Researcher: The target is a YciI family protein from Luteolibacter: MQFVLLIIHADPARWNSLTTDQRNEVHEACGVWHQELVDKGVAVHAVGLQAPDTTTVVRQKSGSVIVTDGPFSESKEVIGGFEIIDCASKEEAIAIAGRFPALDAGAVIEVRPTVTGPCKD

The starting nanobody, numbered sequentially along its chain: QVKLQESGGGLVQPGGSLRLSCASSVPLDDIVRMGWYRQAPGKQRELVAGIIGYSYKKYADSVKGRFTISRDDAKNTVFLQMNSLTTEDTAVYYCNAQVLEDLRFRDYWGQGTQVTVSS

The predicted pose of the binder on its target:
Amino acid sequence: MQFVLLIIHADPARWNSLTTDQRNEVHEACGVWHQELVDKGVAVHAVGLQAPDTTTVVRQKSGSVIVTDGPFSESKEVIGGFEIIDCASKEEAIAIAGRFPALDAGAVIEVRPTVTGPCKD
Amino acid sequence: QVKLQESGGGLVQPGGSLRLSCASSVPLDDIVRMGWYRQAPGKQRELVAGIIGYSYKKYADSVKGRFTISRDDAKNTVFLQMNSLTTEDTAVYYCNAQVLEDLRFRDYWGQGTQVTVSS
């Protein structure tokens, strides 16, 4: 079963409260977390995203396609990246997300199954 | 159902060391997060040290550099090595495990082990 783990920077105050050394420890631990998913054959794809100020938005307005700079949402909760995983169950996907080290540093993971249907056998 | 049993508490002089053990009734791979908490008389329970997954360890500022959390997967056991103990470390120490059951994280606690630092 495939899931998207959408990684969200939900609490910038918590992240900003960390020292440089603490942030480096979190980043290193997240790298180990990802490598364990790779070693288990669970990791399908992972992408980190640049800061929201690099965003371009494309939308239709009043019959025209328009392009604007900046993030789609004005929210302080910012998508930082995603991991696509292939695992046995939603329970396993949630447990994988629960081990994500940046949860303690202001991150949130949204666990969402893909539109590909389950095996019927 | 996870059962946790702490051991290794006792009376120790200031500057001394103790090693706490927390034996789990389930493999540590089934546990998402483990940690040690402590509660001194008249105070709220506080996190002392935690281990998330296999490698990420967190410590309270008051114990950083003196305490070390570790795990032994073969024994289903998590340890807290406590060095350079002071009277401020006197408390009941509790082992905690967070486990995913029925799509929900549940906390399991041991009974606690007393640590007393006294000259």

Modeller: All structures and outcomes here are computed predictions, not measurements.

Researcher: The first step is E101T+L103H in the binder's CDR3. E101 grazes target E91, and L103 rests against E91 and I94. What is the predicted consequence for binding?

Modeller: Decline. T101 has no steady contact, and H103 hydrogen-bonds to E91 but leaves I94. The polar bonds may not repay the lost hydrophobic contact. The starting design remains the incumbent.

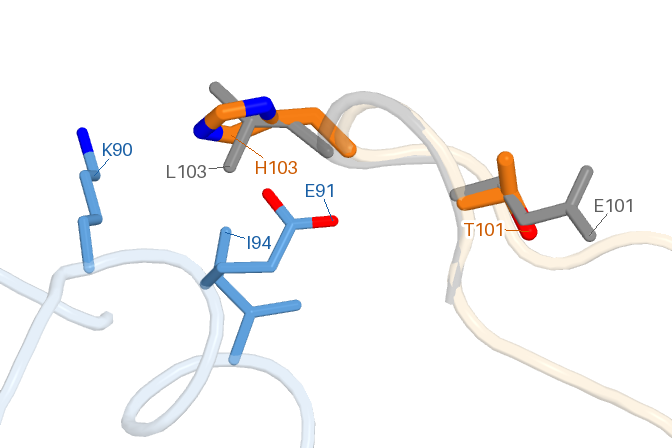
E101T+L103H near target K90, E91 and I94, with old side chains gray, new ones orange and target residues blue. Each close-up shows one of several predicted models, with close polar atoms joined by dashes; the text follows the consensus of the predictions, so the two can differ.

Researcher: G53A+L103I+F105Y: G53 in CDR2 brushes target R99, while L103 and F105 share target I94. How does this fare against the incumbent in the predictions?

Modeller: It fares far worse. No reliable placement emerges, so contacts cannot explain why these modest changes cost so much.

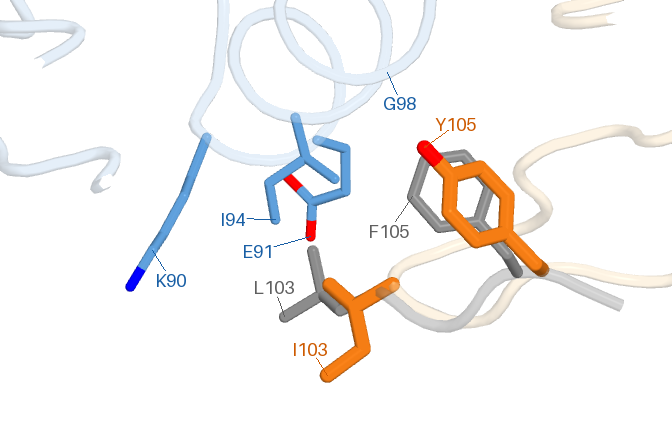
L103I+F105Y near target K90, E91, I94 and G98.

Researcher: In CDR1, R33 bonds to target G98's backbone and forms a salt bridge with D104. In CDR2, I52 lies against target R99, and K58 also pairs with D104. How would you describe the modelled impact of R33P+I52L+K58R?

Modeller: Strongly negative, most likely, with no dependable complex. Proline can supply neither of arginine's interactions, making it a plausible culprit.

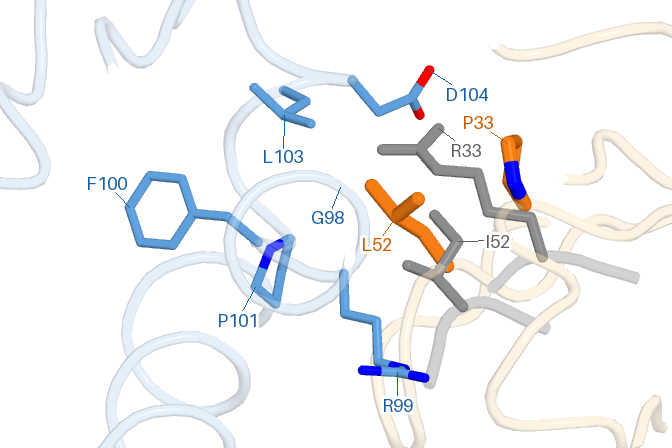
R33P+I52L near target G98, R99 and D104.

Researcher: R33L+K58Y changes both residues that pair with target D104. Is predicted binding better, or not?

Modeller: It's much worse, and the binder's position is uncertain. Both replacements are neutral, probably leaving that aspartate without a countercharge.

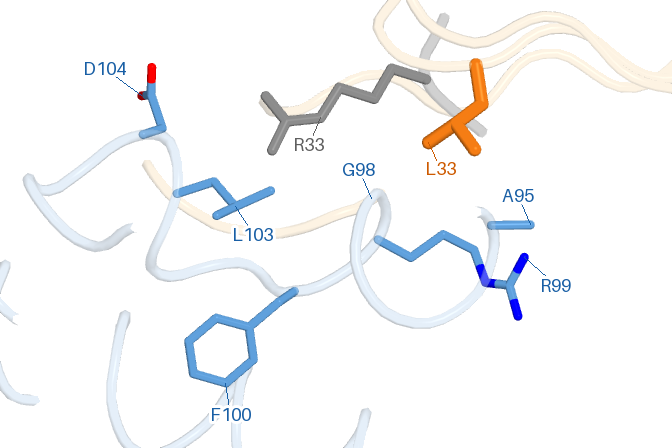
R33L near target G98, R99 and D104.

Researcher: R33K+Y56L+L100M alters R33 again, along with Y56 in CDR2, against target A29 and P101, and L100 in CDR3, against target E91, I94 and A95. How does it stack up on predicted binding?

Modeller: Far behind, without a trustworthy pose. Lysine keeps the charge but lacks arginine's reach and hydrogen-bonding geometry, though either other substitution could be responsible.

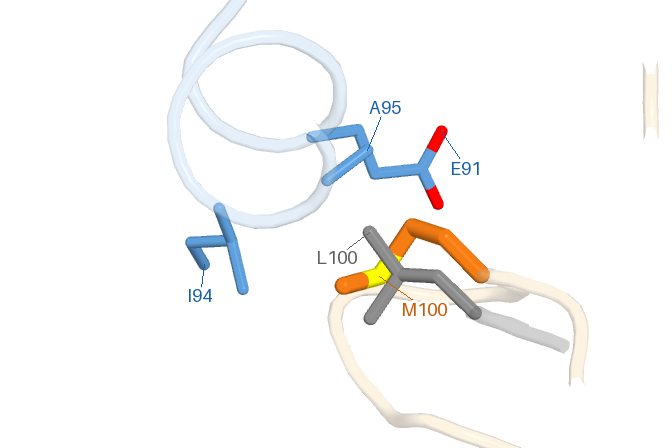
L100M near target E91, I94 and A95.

Researcher: Next is D30N+L100V. D30 in CDR1 has no steady partner, and L100 covers target E91, I94 and A95. A verdict on the predicted effect?

Modeller: Improvement. This becomes the incumbent. V100 keeps the same partners, and N30 grazes target R99. Binder D102 gains a backbone hydrogen bond to target E91, despite their like charges, and binder L103 reaches target K90. The shorter valine may let CDR3 settle closer, although D30N could contribute.

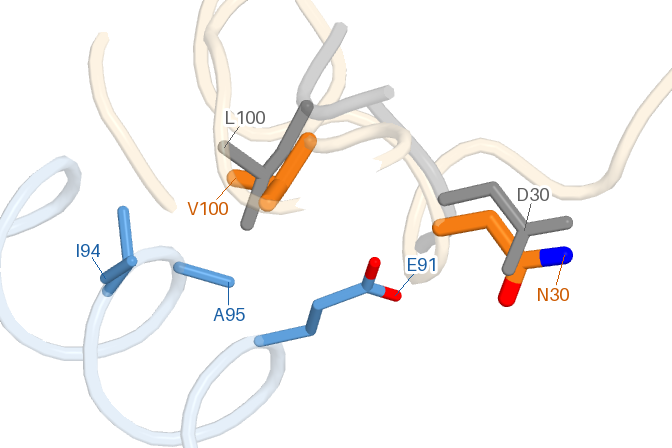
D30N+L100V near target E91, I94 and A95.

Researcher: V100L+L103G changes that valine and binder L103, which now touches target K90, E91 and I94 and bonds to E91 through the backbone. How does it fare in the modelling?

Modeller: It fares far worse. L100 keeps valine's partners, but G103 only skims E91. Glycine removes a hydrophobic side chain and adds flexibility, which may loosen the loop.

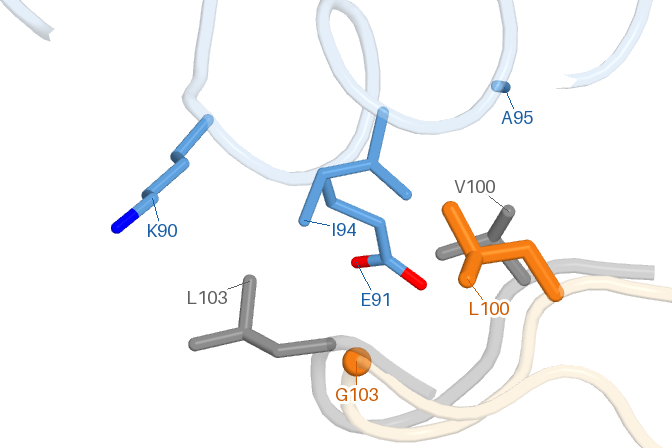
V100L+L103G near target K90, E91, I94 and A95.

Researcher: G53A+Y54R+K58L is all in CDR2. G53 brushes target R99, Y54 leans on E36, and K58 now sits near the like-charged target R14. What impact is expected?

Modeller: Negative, most likely. A53 presses against R99 and L58 against D104, but R54 hardly reaches E36. Opposite charges alone guarantee no salt bridge, and leucine cannot offset D104's charge; either might matter.

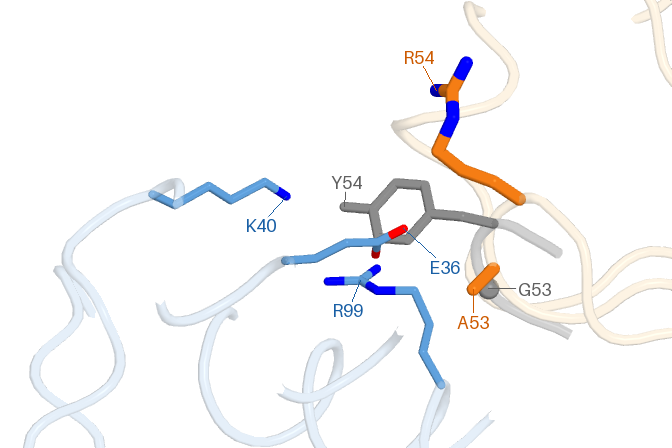
G53A+Y54R near target E36, K40 and R99.

Researcher: Y54L+Y56F+E101R changes Y54 at target E36, Y56 at target A29 and P101, and E101 at the fringe of target E91. Is computed binding better?

Modeller: Not better; about unchanged, so the incumbent stays. L54 still meets E36, F56 keeps its partners and adds target V26, and R101 remains peripheral. Unless effects cancel, the ring at 56 seems to manage without its hydroxyl.

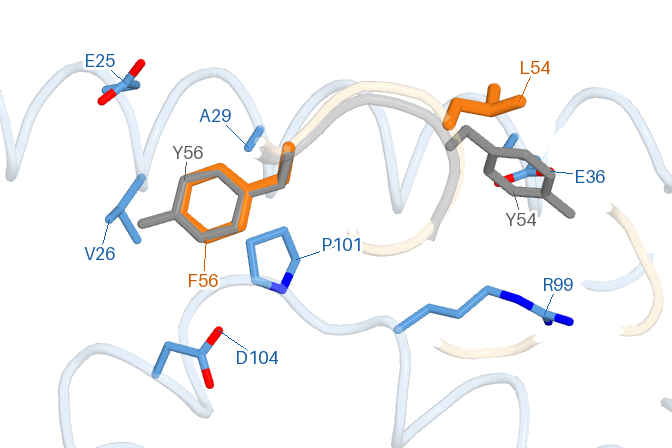
Y54L+Y56F near target V26, A29, E36 and P101.

Researcher: Y54F+V100L+D102S involves Y54 at target E36, V100 at target E91, I94 and A95, and D102 with its backbone bond to E91. Where do the predictions put it?

Modeller: Far behind. F54 drifts to the edge of E36, and L100 keeps its partners. Binder residues 102 and 103 both lose their backbone bonds to E91, suggesting a shifted loop.

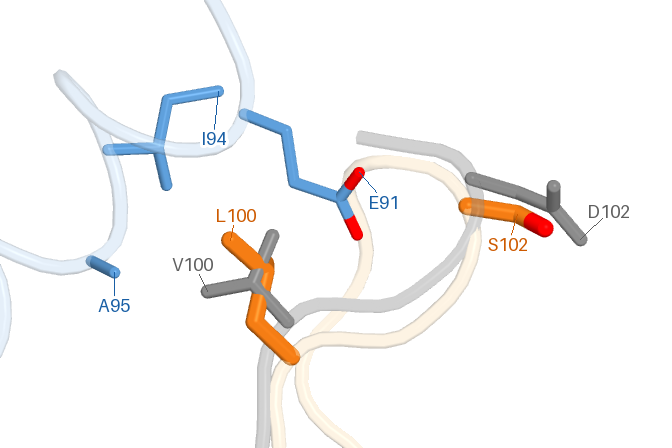
V100L+D102S near target E91, I94 and A95.

Researcher: And V100L+D102S alone, at that same patch around target E91? Your prediction?

Modeller: Decline, and a large one. The same backbone bonds vanish, and a new salt bridge from binder K64 to target E25 does not compensate. So the drop does not require Y54F, but these two substitutions remain unseparated.

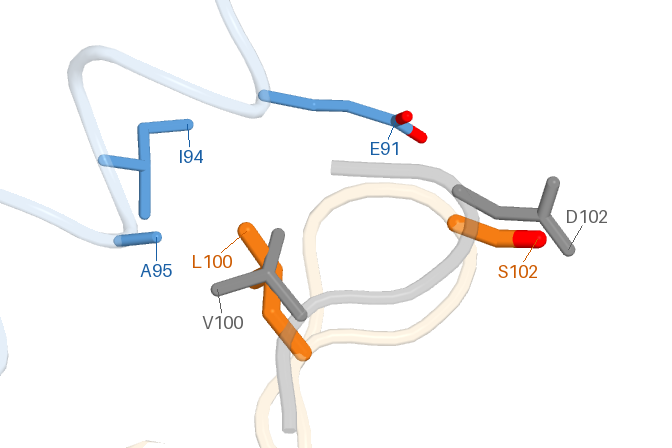
V100L+D102S beside target E91, I94 and A95.

Researcher: Y56D+V100R replaces the ring against target A29 and P101 and the valine against target E91, I94 and A95. How is it expected to fare?

Modeller: It fares far worse, with no convincing docking. Both substitutions put charges against largely nonpolar surfaces, where shedding water is probably costly.

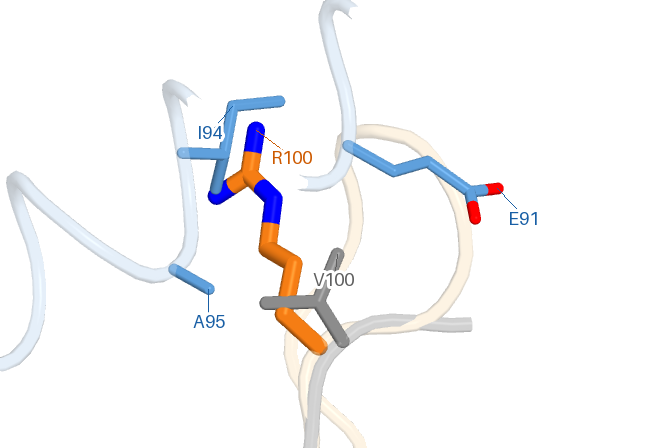
V100R laid onto the incumbent's pose, near target E91, I94 and A95.

Researcher: R33L+Y54N+Y56D changes R33 at target G98 and D104, Y54 at E36, and Y56 at A29 and P101. What is the modelled impact?

Modeller: Strongly negative, most likely. The pose is unresolved. Removing a salt bridge and both aromatic rings plausibly leaves too little to hold this side of the binder.

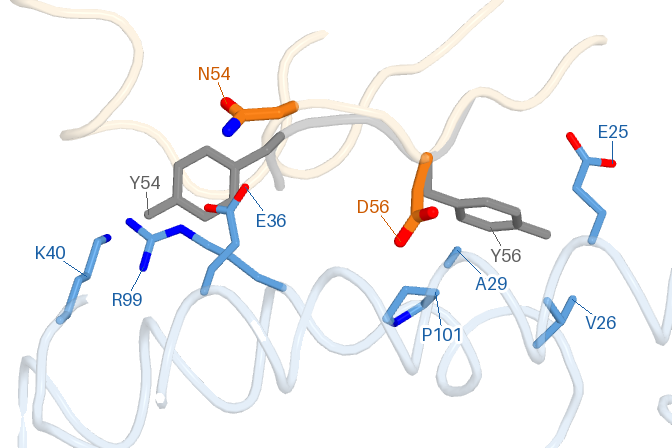
Y54N+Y56D laid onto the incumbent's pose, near target A29, E36 and P101.

Researcher: Now M34V+D102N+F105I. M34 in CDR1 has no steady contact, D102 bonds to target E91, and F105 lies against target I94 and G98. Is predicted binding better, or not?

Modeller: Better, yes, and all three carry forward. N102 keeps the backbone bond without placing a negative charge beside E91, which may explain the gain. Neither V34 nor I105 makes steady contact, while binder V32 leaves target R99 and binder R33 loses its bond to G98. Those losses are apparently affordable.

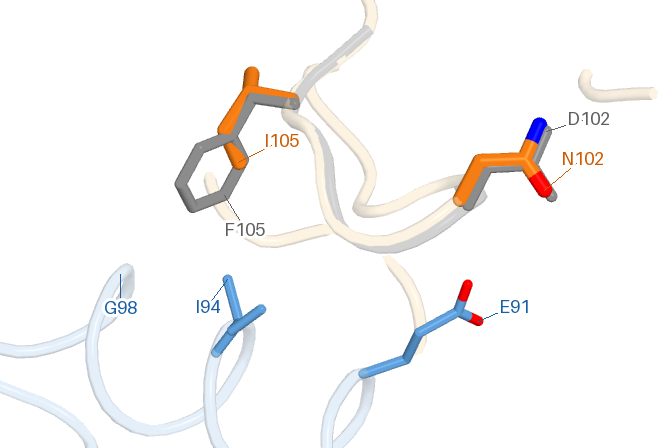
D102N+F105I near target E91, I94 and G98.

Researcher: V100L+N102G+I105F changes V100 on its usual patch, N102 at target E91, and I105, which lacks a steady partner. How does it stack up computationally?

Modeller: Far behind. L100 keeps its partners, F105 regains target I94, and binder V32 regains target R99. But the backbone bonds from 102 and 103 to E91 disappear again, suggesting they matter more than the recovered contacts.

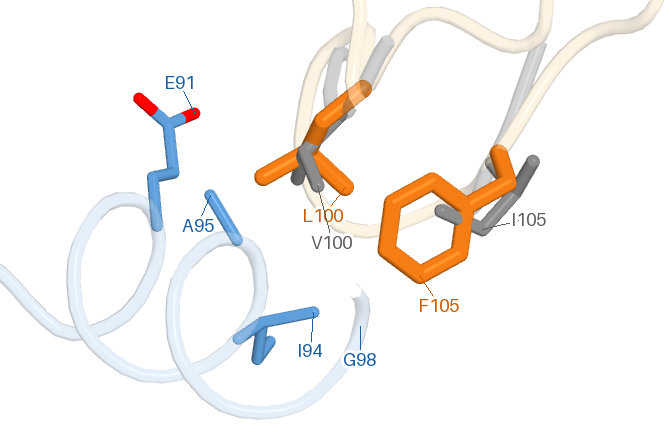
V100L+I105F near target E91, I94, A95 and G98.

Researcher: In CDR1, D29 now forms a salt bridge with target K40 and a backbone bond to R99. I52 skims target G98, R99 and D104. A verdict on the predicted consequence of D29G+I52V?

Modeller: Improvement, giving a new incumbent. G29 has no steady contact, while V52 settles against R99. A smaller side chain may seat better, or glycine may relax CDR1; the contacts alone don't explain a gain despite the lost bonds.

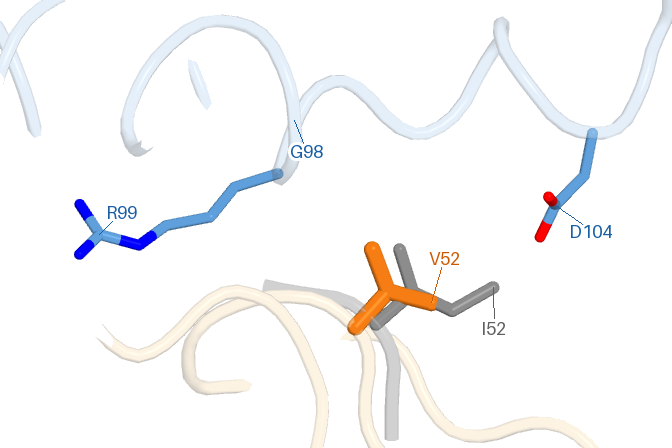
I52V near target G98, R99 and D104.

Researcher: I31K+Y56A alters I31 in CDR1, backbone-bonded to target R99, and Y56, now spanning target E25, A29 and P101. How does it fare in the predictions?

Modeller: It fares far worse, with no credible placement. Alanine cannot cover the ring's footprint, and lysine may be repelled by R99.

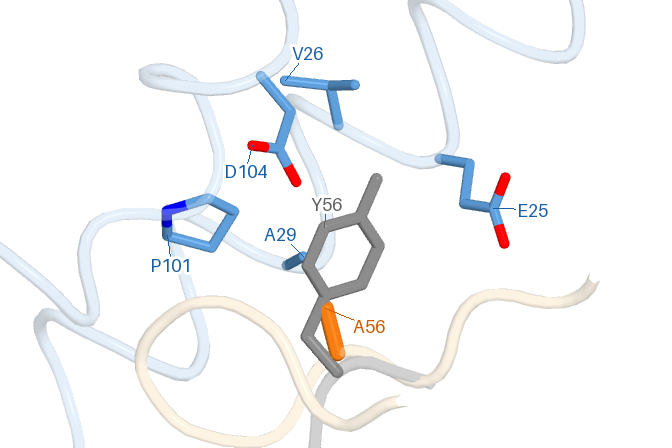
Y56A laid onto the incumbent's pose, near target E25, A29 and P101.

Researcher: For Y54K+S55N+N102Y, Y54 now rests on target R99, S55 brushes target V32 and E36, and N102 bonds to target E91. What impact is expected?

Modeller: Negative, most likely. K54 forms a salt bridge with E36, N55 skims target A29 and V32, and Y102 keeps the backbone bond. Binder G29 gains a backbone bond to R99 and Y56 reaches target V26, but N30 leaves target A95. Perhaps an exposed salt bridge is worth less than the ring against R99.

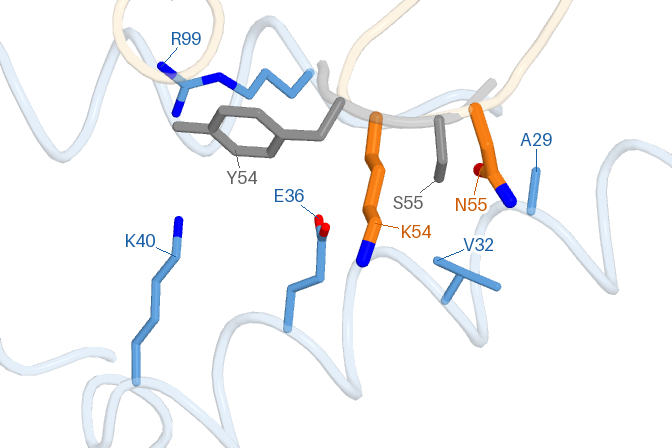
Y54K+S55N near target A29, V32, E36 and R99.

Researcher: V32Q+G53R+Y56K changes binder V32 against target A95 and G98, G53 beside target R99, and Y56 over target E25, A29 and P101. Is modelled binding better?

Modeller: It's much worse, and no pose can be trusted. Long polar side chains probably suit those nonpolar contacts poorly, and R53 would bring a like charge toward R99.

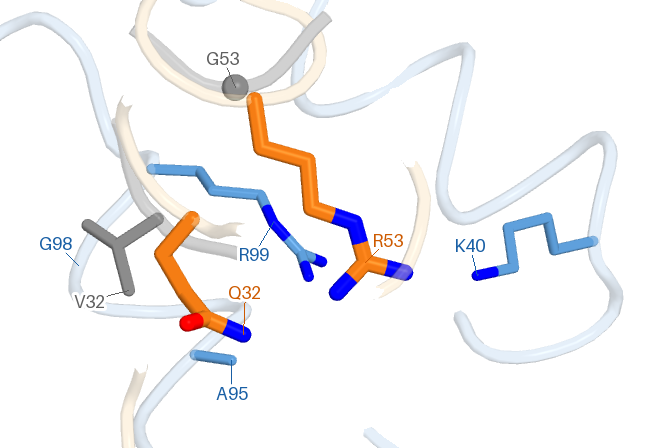
V32Q+G53R laid onto the incumbent's pose, near target K40, A95, G98 and R99.

Researcher: Which design comes out best?

Modeller: The one carrying D29G+D30N+M34V+I52V+L100V+D102N+F105I. It is predicted to bind far better than the start, with a confidently modelled interface: QVKLQESGGGLVQPGGSLRLSCASSVPLGNIVRVGWYRQAPGKQRELVAGIVGYSYKKYADSVKGRFTISRDDAKNTVFLQMNSLTTEDTAVYYCNAQVVENLRIRDYWGQGTQVTVSS

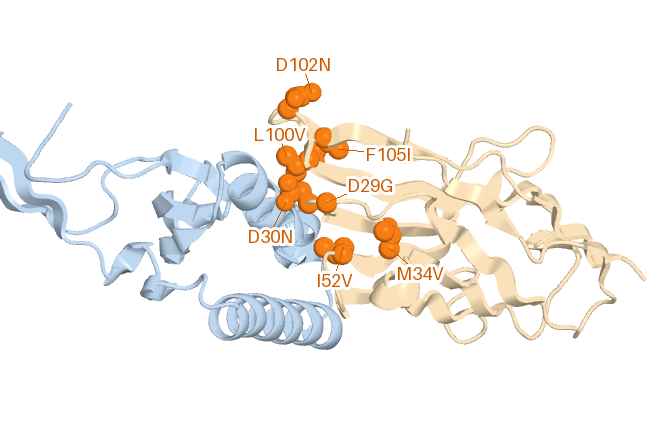
The final complex, with the target pale blue, the binder pale orange and side chains that differ from the start as orange spheres.

Researcher: What does this target want from a binder?

Modeller: The predictions favor compact hydrophobic contacts and backbone hydrogen bonds along its helices, though no substitution was tested alone. In CDR3, they favor valine at 100 against target E91, I94 and A95, leucine at 103 against K90, E91 and I94, and neutral asparagine at 102, with both 102 and 103 backbone-bonded to E91.

Around target A95, G98 and R99, the binder uses N30, the backbone of I31, small hydrophobic V32 and V52, and the ring of Y54. Positive R33 and K58 pair with target D104, and an aromatic ring at 56 covers target A29 and P101.

The predictions argue against replacing R33, losing the ring at 56, enlarging V100, or putting glycine or serine at 102. They also discourage trading hydrophobic contacts for polar or charged side chains, even when a new hydrogen bond or salt bridge appears.